# Designing a minibinder for a DUF6966 domain-containing protein

Target sequence: MMNNIEKIKEILVEISTLLIKGNYPDWGNIFIKFSKEIESDPEFIKSELSKLYGGMGSFNDIVLYEDRKPLIDENDRLYFLRTQLFELINH

Starting binder sequence: MSREIRYYFQLGYVQTLGIIKAEKNMPPEKAKLLFDLAGILKAAVDNPGLSAKAVVEESLRVLFSYAEVENDPDLQELVEIIRDVEKLV

Here is the predicted structure of the unmutated complex.
């Protein structure tokens, strides 16, 4: 069985890459930091991640774009990864 | 409407919310514009059966109802996002 923490880390890294590509470097850096800390402090990082899913203008509202154009496949991938991450952190 | 067009409207929605959250002491007329625009764009994202052309027309009408739209860089960015959808419809 794959370790849930290792799966979460892999998802955080891929999300960070998408965010940087899609013109959200500050969000990308936040997810890089989470990916580095998830193994040593998993419950704290899960708590911090859970806070991102709520409210207007939350992480769930992000649309990846470049030059005012949404990045279609990248947004589809981000949507999938956000859903997987939510399930894993609330498992 | 297509998935691509819905992502444009969602991008516009996100940027509209960003302005509402970031700008302090916003003129009441600008606040009304952004609230109305957020509603239009959210409805478009949530209802794929809506006419993309109608959403574009209403969004531009709301944006250009504000006297200072030409002098507001954030609003001009929103105008350009909506005009990019206009090219697709």
């Amino acid at each position: 069985m794959m370790n849930n923490i290792e799966k979460i880390k892999e998802i955080l890294v891929e999300i960070s890459t998408l965010l940087i590509k899609g013109n959200y470097p500050d969000w990308g850096n936040i997810f890089i930091k989470f990916s580095k800390e998830i193994e040593s402090d998993p419950e704290f990082i899960k708590s911090e991640l859970s806070k991102l899913y709520g409210g207007m203008g939350s992480f769930n509202d992000i649309v990846l774009y470049e030059d005012r154009k949404p990045l279609i496949d990248e947004n589809d991938r981000l949507y999938f990864l956000r859903t997987q991450l939510f399930e894993l952190i609330n498992h | 409407m297509s998935r691509e067009i819905r992502y444009y409207f969602q991008l516009g929605y996100v940027q509209t919310l960003g302005i509402i959250k970031a700008e302090k002491n916003m003129p009441p007329e600008k606040a009304k514009l952004l609230f109305d625009l957020a509603g239009i764009l959210k409805a478009a994202v949530d209802n794929p059966g809506l006419s993309a052309k109608a959403v574009v027309e209403e969004s531009l009408r709301v944006l250009f109802s504000y006297a200072e739209v030409e002098n507001d860089p954030d609003l001009q960015e929103l105008v350009e996002i909506i005009r990019d959808v206009e090219k697709l419809v």

Every structure and binding effect described here is a computed prediction, not a measurement.

## Design 1

How does the starting binder fare with arginine in place of Tyr8, tyrosine in place of Leu11 and glycine in place of Pro28?

Result: Computed binding goes up, and this becomes the parent sequence. Arg8 keeps the contact with target Pro70 and trades packing against Lys69 for a hydrogen bond to the Arg68 backbone. Tyr11, like leucine, lies against target Val63 and Tyr65, while position 28 makes no lasting contact. Binder Tyr7 now reaches Val63, and salt bridging to target Arg68 passes from binder Glu77 to Glu80 and Asp84. No single replacement can be credited.

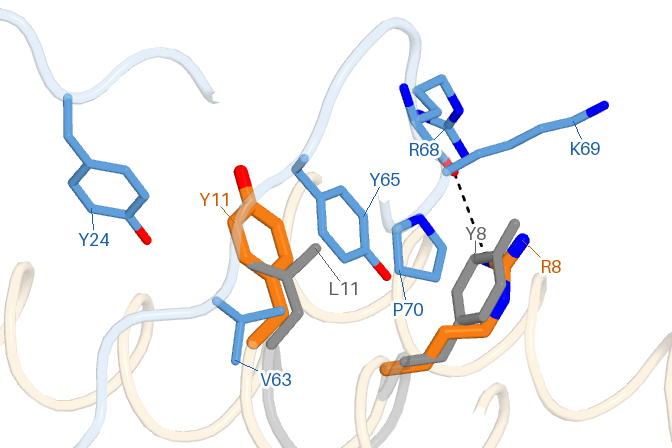
Arg8 and Tyr11 (orange) replace tyrosine and leucine (gray) beside target Val63, Tyr65, Arg68 and Pro70 (blue). These views use one predicted model apiece and draw its polar contacts as dashes; a bond that most other predictions lack is treated as absent in the text.

## Design 2

What follows from isoleucine in place of binder Gln10, glutamate in place of Val14 and tyrosine in place of Leu17?

Result: Predicted binding is weaker, so the parent sequence stays. Ile10 still touches target Val63 but cannot make glutamine's hydrogen bond to the Asp61 backbone. Glu14 gains a hydrogen bond to target Tyr24, yet brings negative charge beside Asp61, a possible cost. Tyr17 keeps leucine's contact with target Met56.

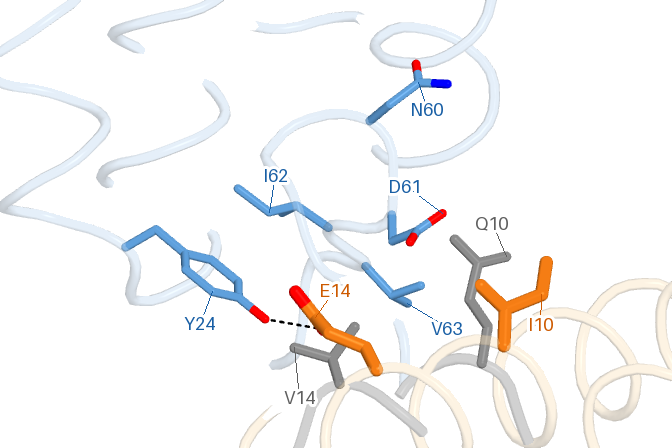
Replacements Glu14 and Ile10 with target Tyr24, Asp61 and Val63.

## Design 3

What if the binder has asparagine in place of Glu4, arginine in place of Glu80 and serine in place of Asp84?

Result: Computed binding drops sharply, with no reliable bound arrangement. In the parent, Glu4 rests on target Ile72, and the other two acids pair with target Arg68. Removing both while adding a positive charge may repel that arginine.

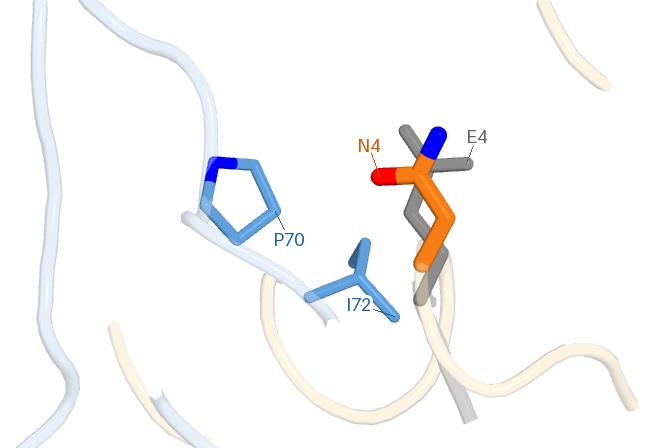
Replacement Asn4 with target Pro70 and Ile72.

## Design 4

What is the effect of arginine in place of binder Tyr7, alanine in place of Gln10 and lysine in place of Tyr11?

Result: The combination is predicted to be severely damaging, and the binder's placement is uncertain. All three parent residues touch target Val63, and Tyr7 also hydrogen-bonds to target Asp76. Charged or very short side chains probably cover the nonpolar valine poorly.

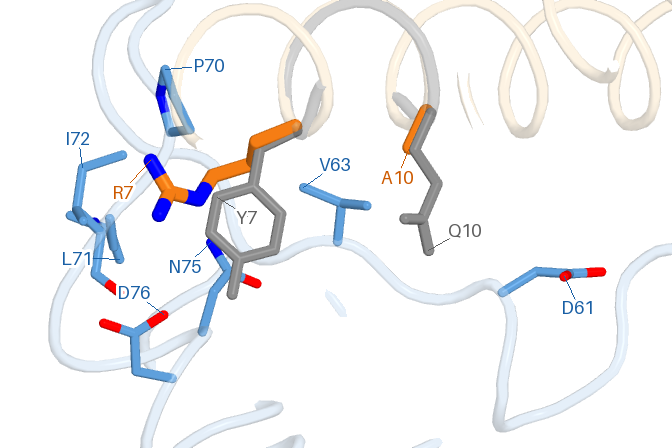
Replacements Arg7 and Ala10, overlaid on the parent's pose, with target Asp61, Val63 and Asp76.

## Design 5

How does the binder respond to phenylalanine in place of both Glu4 and Arg8, with lysine in place of Tyr13?

Result: Predicted binding is far weaker, and no dependable complex emerges. Phenylalanine cannot reproduce Arg8's hydrogen bond to the target backbone, which may matter. The parent's Glu4 meets target Ile72, whereas its Tyr13 only grazes target Met56 and Asp61.

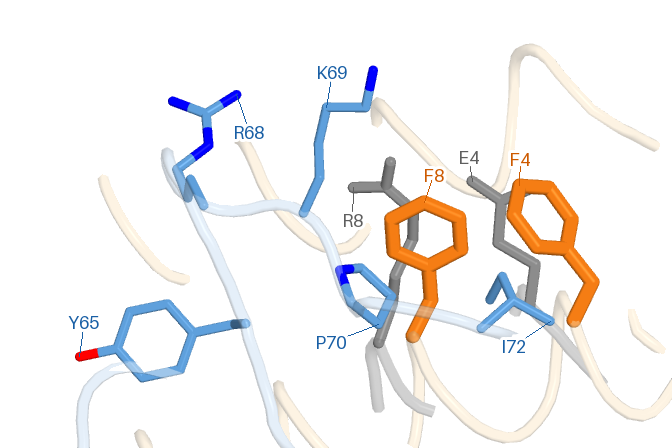
Replacements Phe8 and Phe4 with target Arg68, Pro70 and Ile72.

## Design 6

What comes of leucine in place of binder Glu4, histidine in place of Tyr11 and glutamine in place of Glu80?

Result: Computed binding goes down steeply, leaving the new contacts unknown. Histidine, smaller and more polar than tyrosine, may fit target Val63 and Tyr65 less well, though the partners of target Ile72 and Arg68 change too.

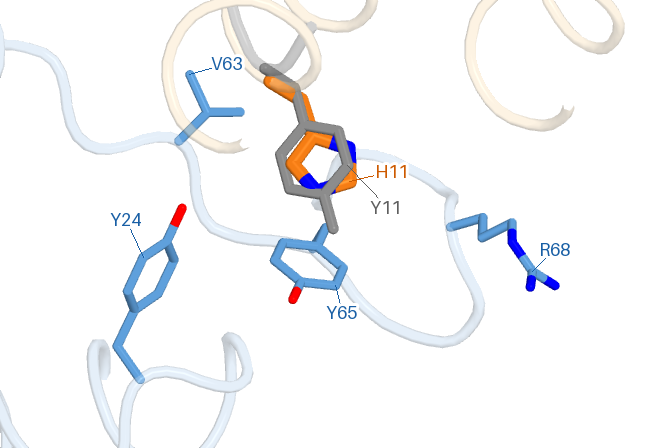
Replacement His11 with target Val63 and Tyr65.

## Design 7

What happens with glutamate in place of binder Arg8, phenylalanine in place of Tyr11 and asparagine in place of Val14?

Result: Predicted binding is much weaker. Phe11 extends its packing to target Arg68 and Pro70, and Asn14 hydrogen-bonds to the target's Asp61 backbone. However, binder positions 8 and 10 lose their hydrogen bonds to the target backbone, and Asp84 loses its salt bridge. These losses may outweigh the gains.

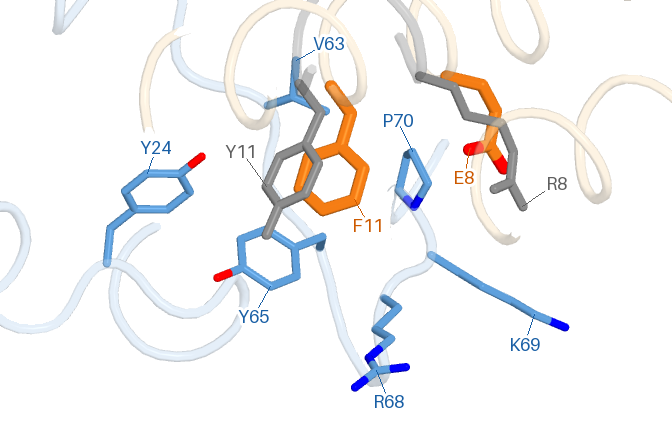
Replacements Phe11 and Glu8 with target Tyr65, Arg68 and Pro70.

## Design 8

How does the binder do with isoleucine in place of both Arg8 and Tyr11, and valine in place of Glu80?

Result: This is predicted to be highly damaging. The new side chains still lie against target Val63, Tyr65, Arg68 and Pro70, but Arg8's hydrogen bond and Glu80's salt bridge to Arg68 disappear. Nonpolar contact at these positions apparently does not suffice.

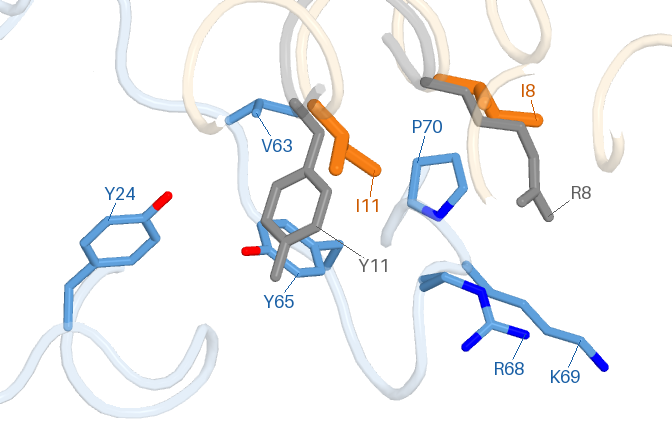
Replacements Ile11 and Ile8 with target Val63, Tyr65 and Pro70.

## Design 9

What about valine in place of binder Arg8, methionine in place of Gln15 and arginine in place of Glu80?

Result: Computed binding falls a long way. Val8 touches target Pro70 without the former hydrogen bond, and Arg80 puts positive charge beside target Arg68, where glutamate offered attraction. Both plausibly hurt. Position 15 has no stable contact either way.

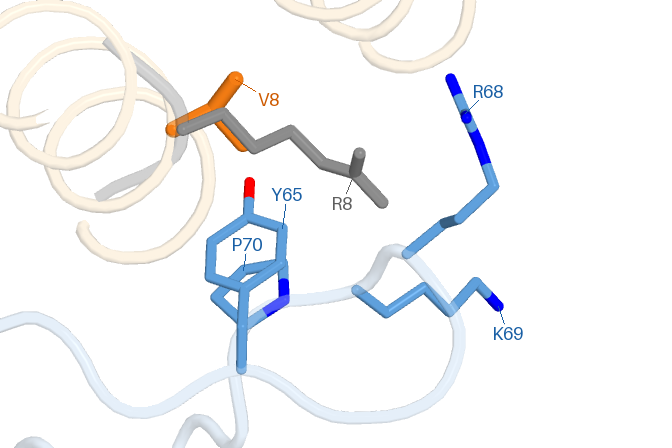
Replacement Val8 with target Arg68 and Pro70.

## Design 10

What changes with asparagine in place of binder Arg3, lysine in place of Arg8 and glutamine in place of Glu77?

Result: Predicted binding is far weaker, without a trustworthy pose. Neutral asparagine cannot keep Arg3's salt bridge to target Asp76, and lysine, though positive, may miss the backbone that Arg8 reaches. The parent's Glu77 has no regular target partner.

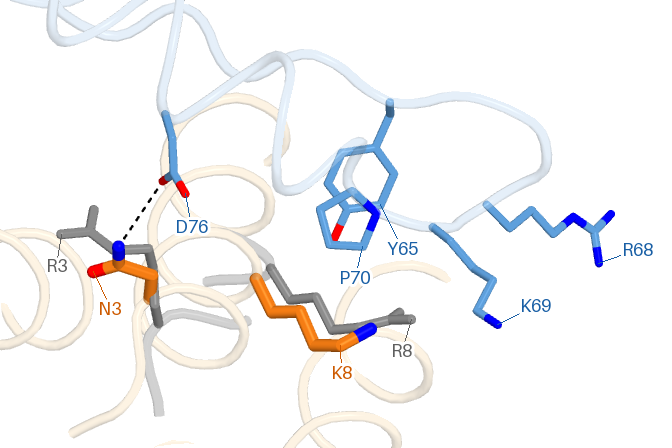
Replacements Lys8 and Asn3 with target Arg68, Pro70 and Asp76.

## Design 11

What if the binder carries arginine in place of Tyr7, tyrosine in place of Arg8 and leucine in place of Tyr11?

Result: Computed binding goes down greatly, and the docking is uncertain. Positions 8 and 11 revert to starting residues that previously allowed a defined interface. Suspicion therefore falls on losing binder Tyr7, whose ring lies against target Val63, Pro70 and Asn75.

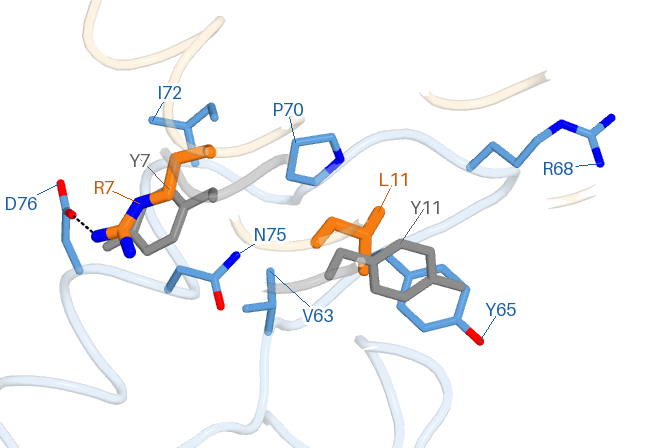
Replacements Arg7 and Leu11 with target Val63, Pro70 and Asp76.

## Design 12

What follows from arginine in place of binder Tyr7, tryptophan in place of Arg8 and aspartate in place of Tyr13?

Result: The set is predicted to be very damaging, with no credible bound position. It removes the side chains that hydrogen-bond to target Asp76 and Arg68 from positions 7 and 8, and Asp13 might also repel target Asp61.

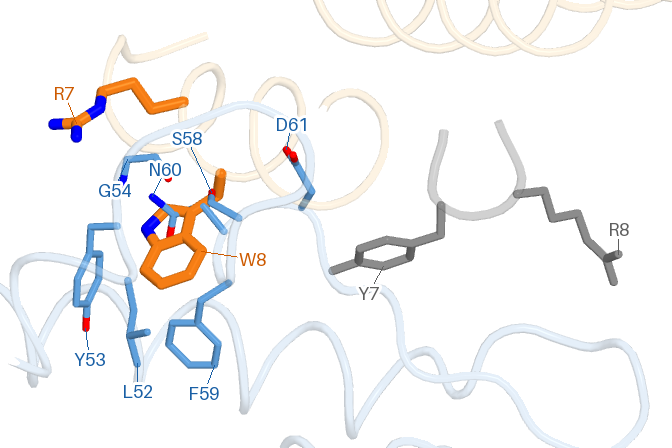
Replacements Arg7 and Trp8, overlaid on the parent's pose, with target Tyr53, Phe59 and Asp61.

## Design 13

How does the binder fare with tryptophan in place of Glu4, isoleucine in place of Tyr13 and tyrosine in place of Glu80?

Result: Predicted binding is much weaker, and the complex is poorly defined. Bulky rings may not fit where the glutamates meet target Ile72 and Arg68, but the contacts do not establish a cause.

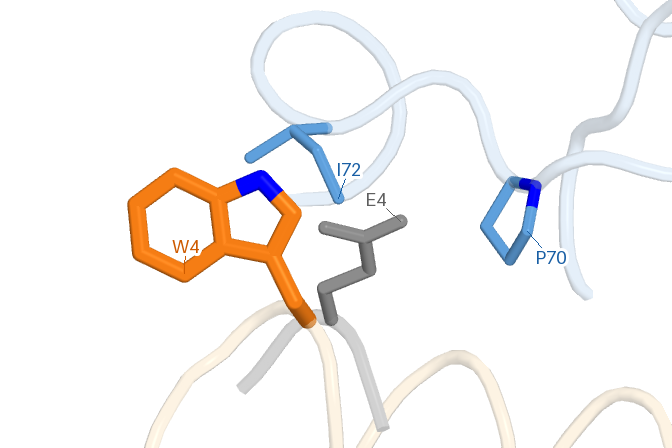
Replacement Trp4 with target Pro70 and Ile72.

## Design 14

What is the effect of methionine in place of binder Tyr7, tyrosine in place of Gln10 and glutamine in place of Asp84?

Result: Computed binding drops heavily, and the binder cannot be placed reliably. The parent residues make polar links to target Asp76, Asp61 and Arg68, respectively. Methionine lacks tyrosine's hydroxyl and glutamine lacks aspartate's charge, so several links probably fail together.

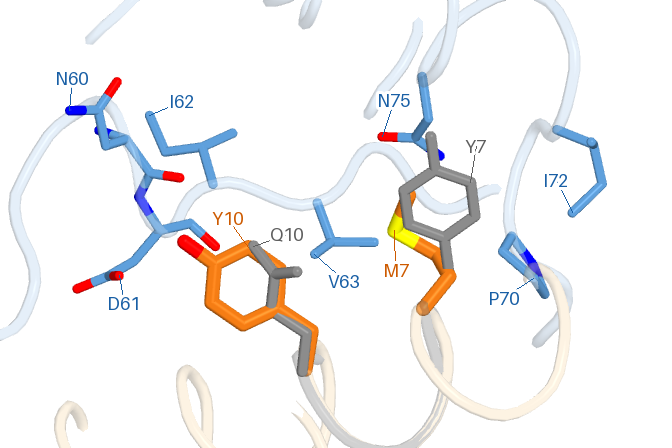
Replacements Met7 and Tyr10, overlaid on the parent's pose, with target Asp61, Val63 and Pro70.

## Design 15

What comes of alanine in place of binder Tyr7, lysine in place of Leu17 and glycine in place of Glu80?

Result: Predicted binding is far weaker, with the interface unresolved. Alanine cannot fill Tyr7's space, lysine brings charge where leucine meets the target's nonpolar Met56, and glycine offers target Arg68 no side chain. Any of these could contribute.

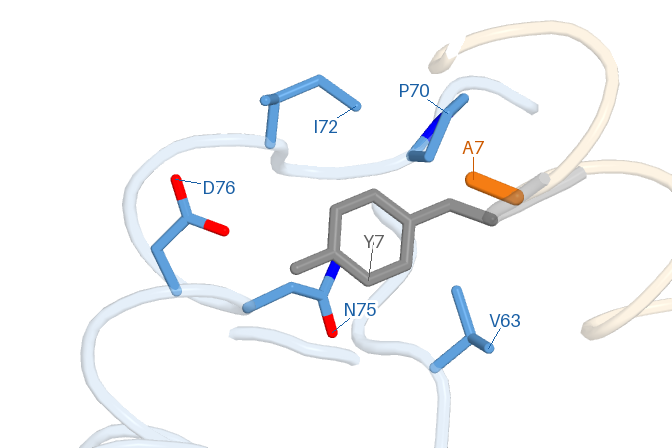
Replacement Ala7 with target Val63, Pro70 and Asp76.

## Design 16

What happens with lysine in place of binder Tyr11, asparagine in place of Lys42 and valine in place of Asp84?

Result: This is predicted to be severely damaging, and no convincing pose appears. Losing the ring against target Val63 and Tyr65, or the salt bridge to Arg68, seems the likelier cause, since the parent's Lys42 makes no persistent contact.

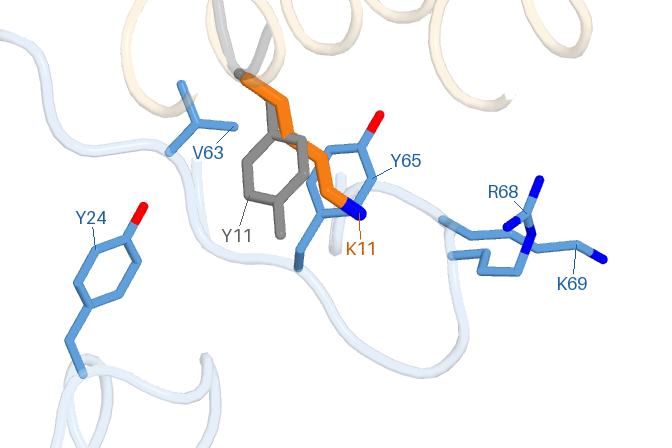
Replacement Lys11, overlaid on the parent's pose, with target Val63 and Tyr65.

## Design 17

What about methionine in place of binder Tyr13, proline in place of Glu77 and glutamine in place of Glu80?

Result: The combination is predicted to be advantageous and becomes the parent sequence. Met13 settles against target Asp61, which tyrosine only brushed, and binder Lys42 now meets target Met56. Pro77 has no lasting target contact. Gln80 rests on target Arg68 without a salt bridge, so that charge appears dispensable here, perhaps because binder Asp84 still supplies one. The replacements' separate contributions are unknown.

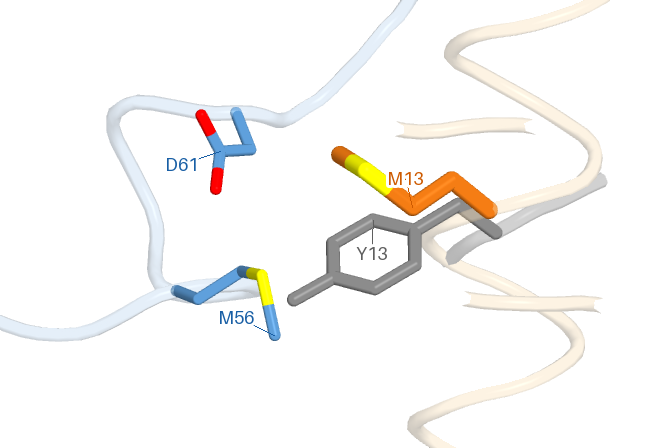
Replacement Met13 with target Met56 and Asp61.

## Design 18

How does the binder respond to glutamine in place of Tyr11, methionine in place of Gln80 and arginine in place of Lys87?

Result: Computed binding goes down sharply. Gln11 keeps target Val63 but loses Tyr65, and Met80 scarcely reaches target Arg68. Binder Arg8 also loses its hydrogen bond, suggesting that Tyr11 may help position this target loop. Arg87 avoids lysine's closeness to the like-charged Arg68, without rescuing the design.

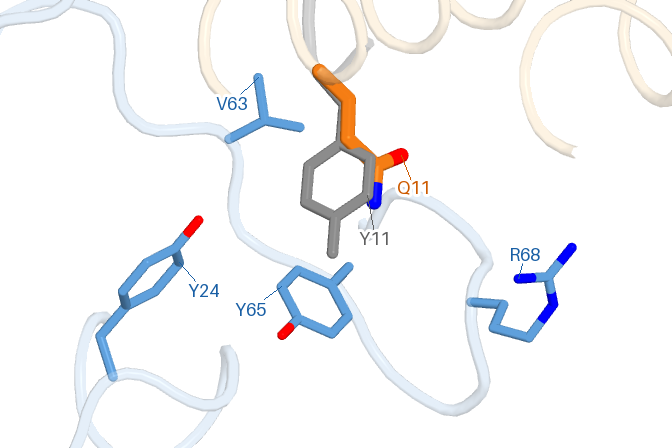
Replacement Gln11 with target Val63, Tyr65 and Arg68.

## Design 19

What changes with glutamate in place of binder Arg3, arginine in place of Tyr7 and proline in place of Arg8?

Result: Predicted binding is much weaker, with no dependable bound structure. Glu3 reverses the charge that paired with target Asp76, Tyr7's ring is gone, and proline removes Arg8's hydrogen-bonding side chain while probably distorting the first helix.

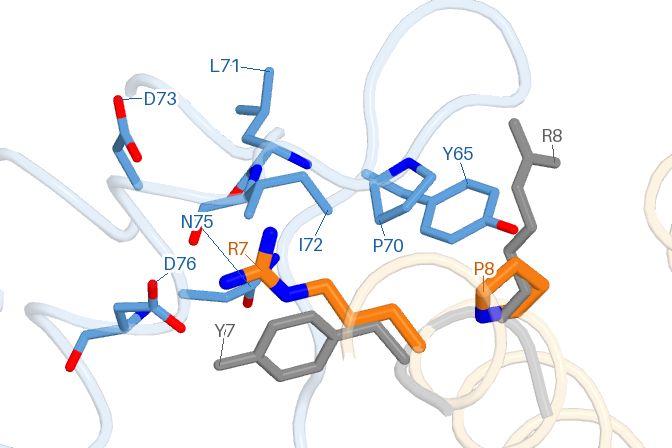
Replacements Arg7 and Pro8, overlaid on the parent's pose, with target Pro70, Ile72 and Asp76.

## What the target wants from a binder

Design 17 is the best overall, with a confidently modelled interface and far stronger predicted binding than the start. It carries forward Arg8, Tyr11 and Gly28 from design 1 and adds Met13, Pro77 and Gln80.

Final sequence: MSREIRYRFQYGMVQTLGIIKAEKNMPGEKAKLLFDLAGILKAAVDNPGLSAKAVVEESLRVLFSYAEVENDPDLQPLVQIIRDVEKLV

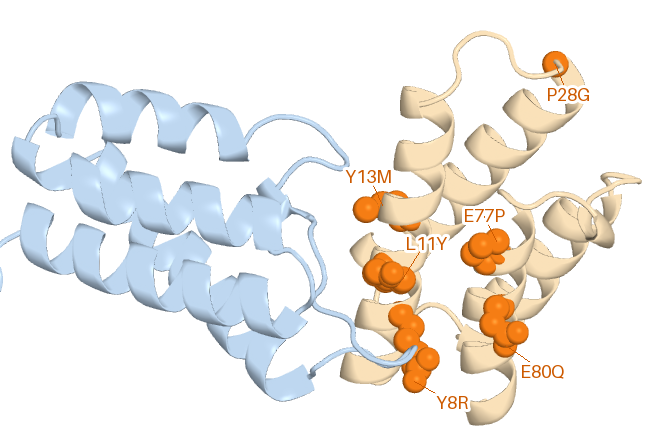
The final complex, with the target pale blue, the binder pale orange and side chains that differ from the start as orange spheres.

The predictions favor a first helix that combines aromatic packing with hydrogen bonds. Binder Tyr7 covers target Val63, Pro70, Ile72 and Asn75 and bonds to Asp76, while binder Tyr11 covers target Val63 and Tyr65. Around them, the binder's Arg8 and Gln10 bond to the target backbone at Arg68 and Asp61, and its Arg3 pairs with Asp76. Binder Glu4 rests on target Pro70 and Ile72, and nonpolar side chains at binder positions 13, 14 and 17 meet target Asp61 or Met56. On the fourth helix, the predictions favor an acid at 84 and glutamine or glutamate at 80, facing target Arg68.

They disfavor designs that replace either tyrosine, give up the backbone hydrogen bonds, put positive charge at position 80 or place large hydrophobic residues at position 4. Because the replacements always come in groups, each preference remains an inference.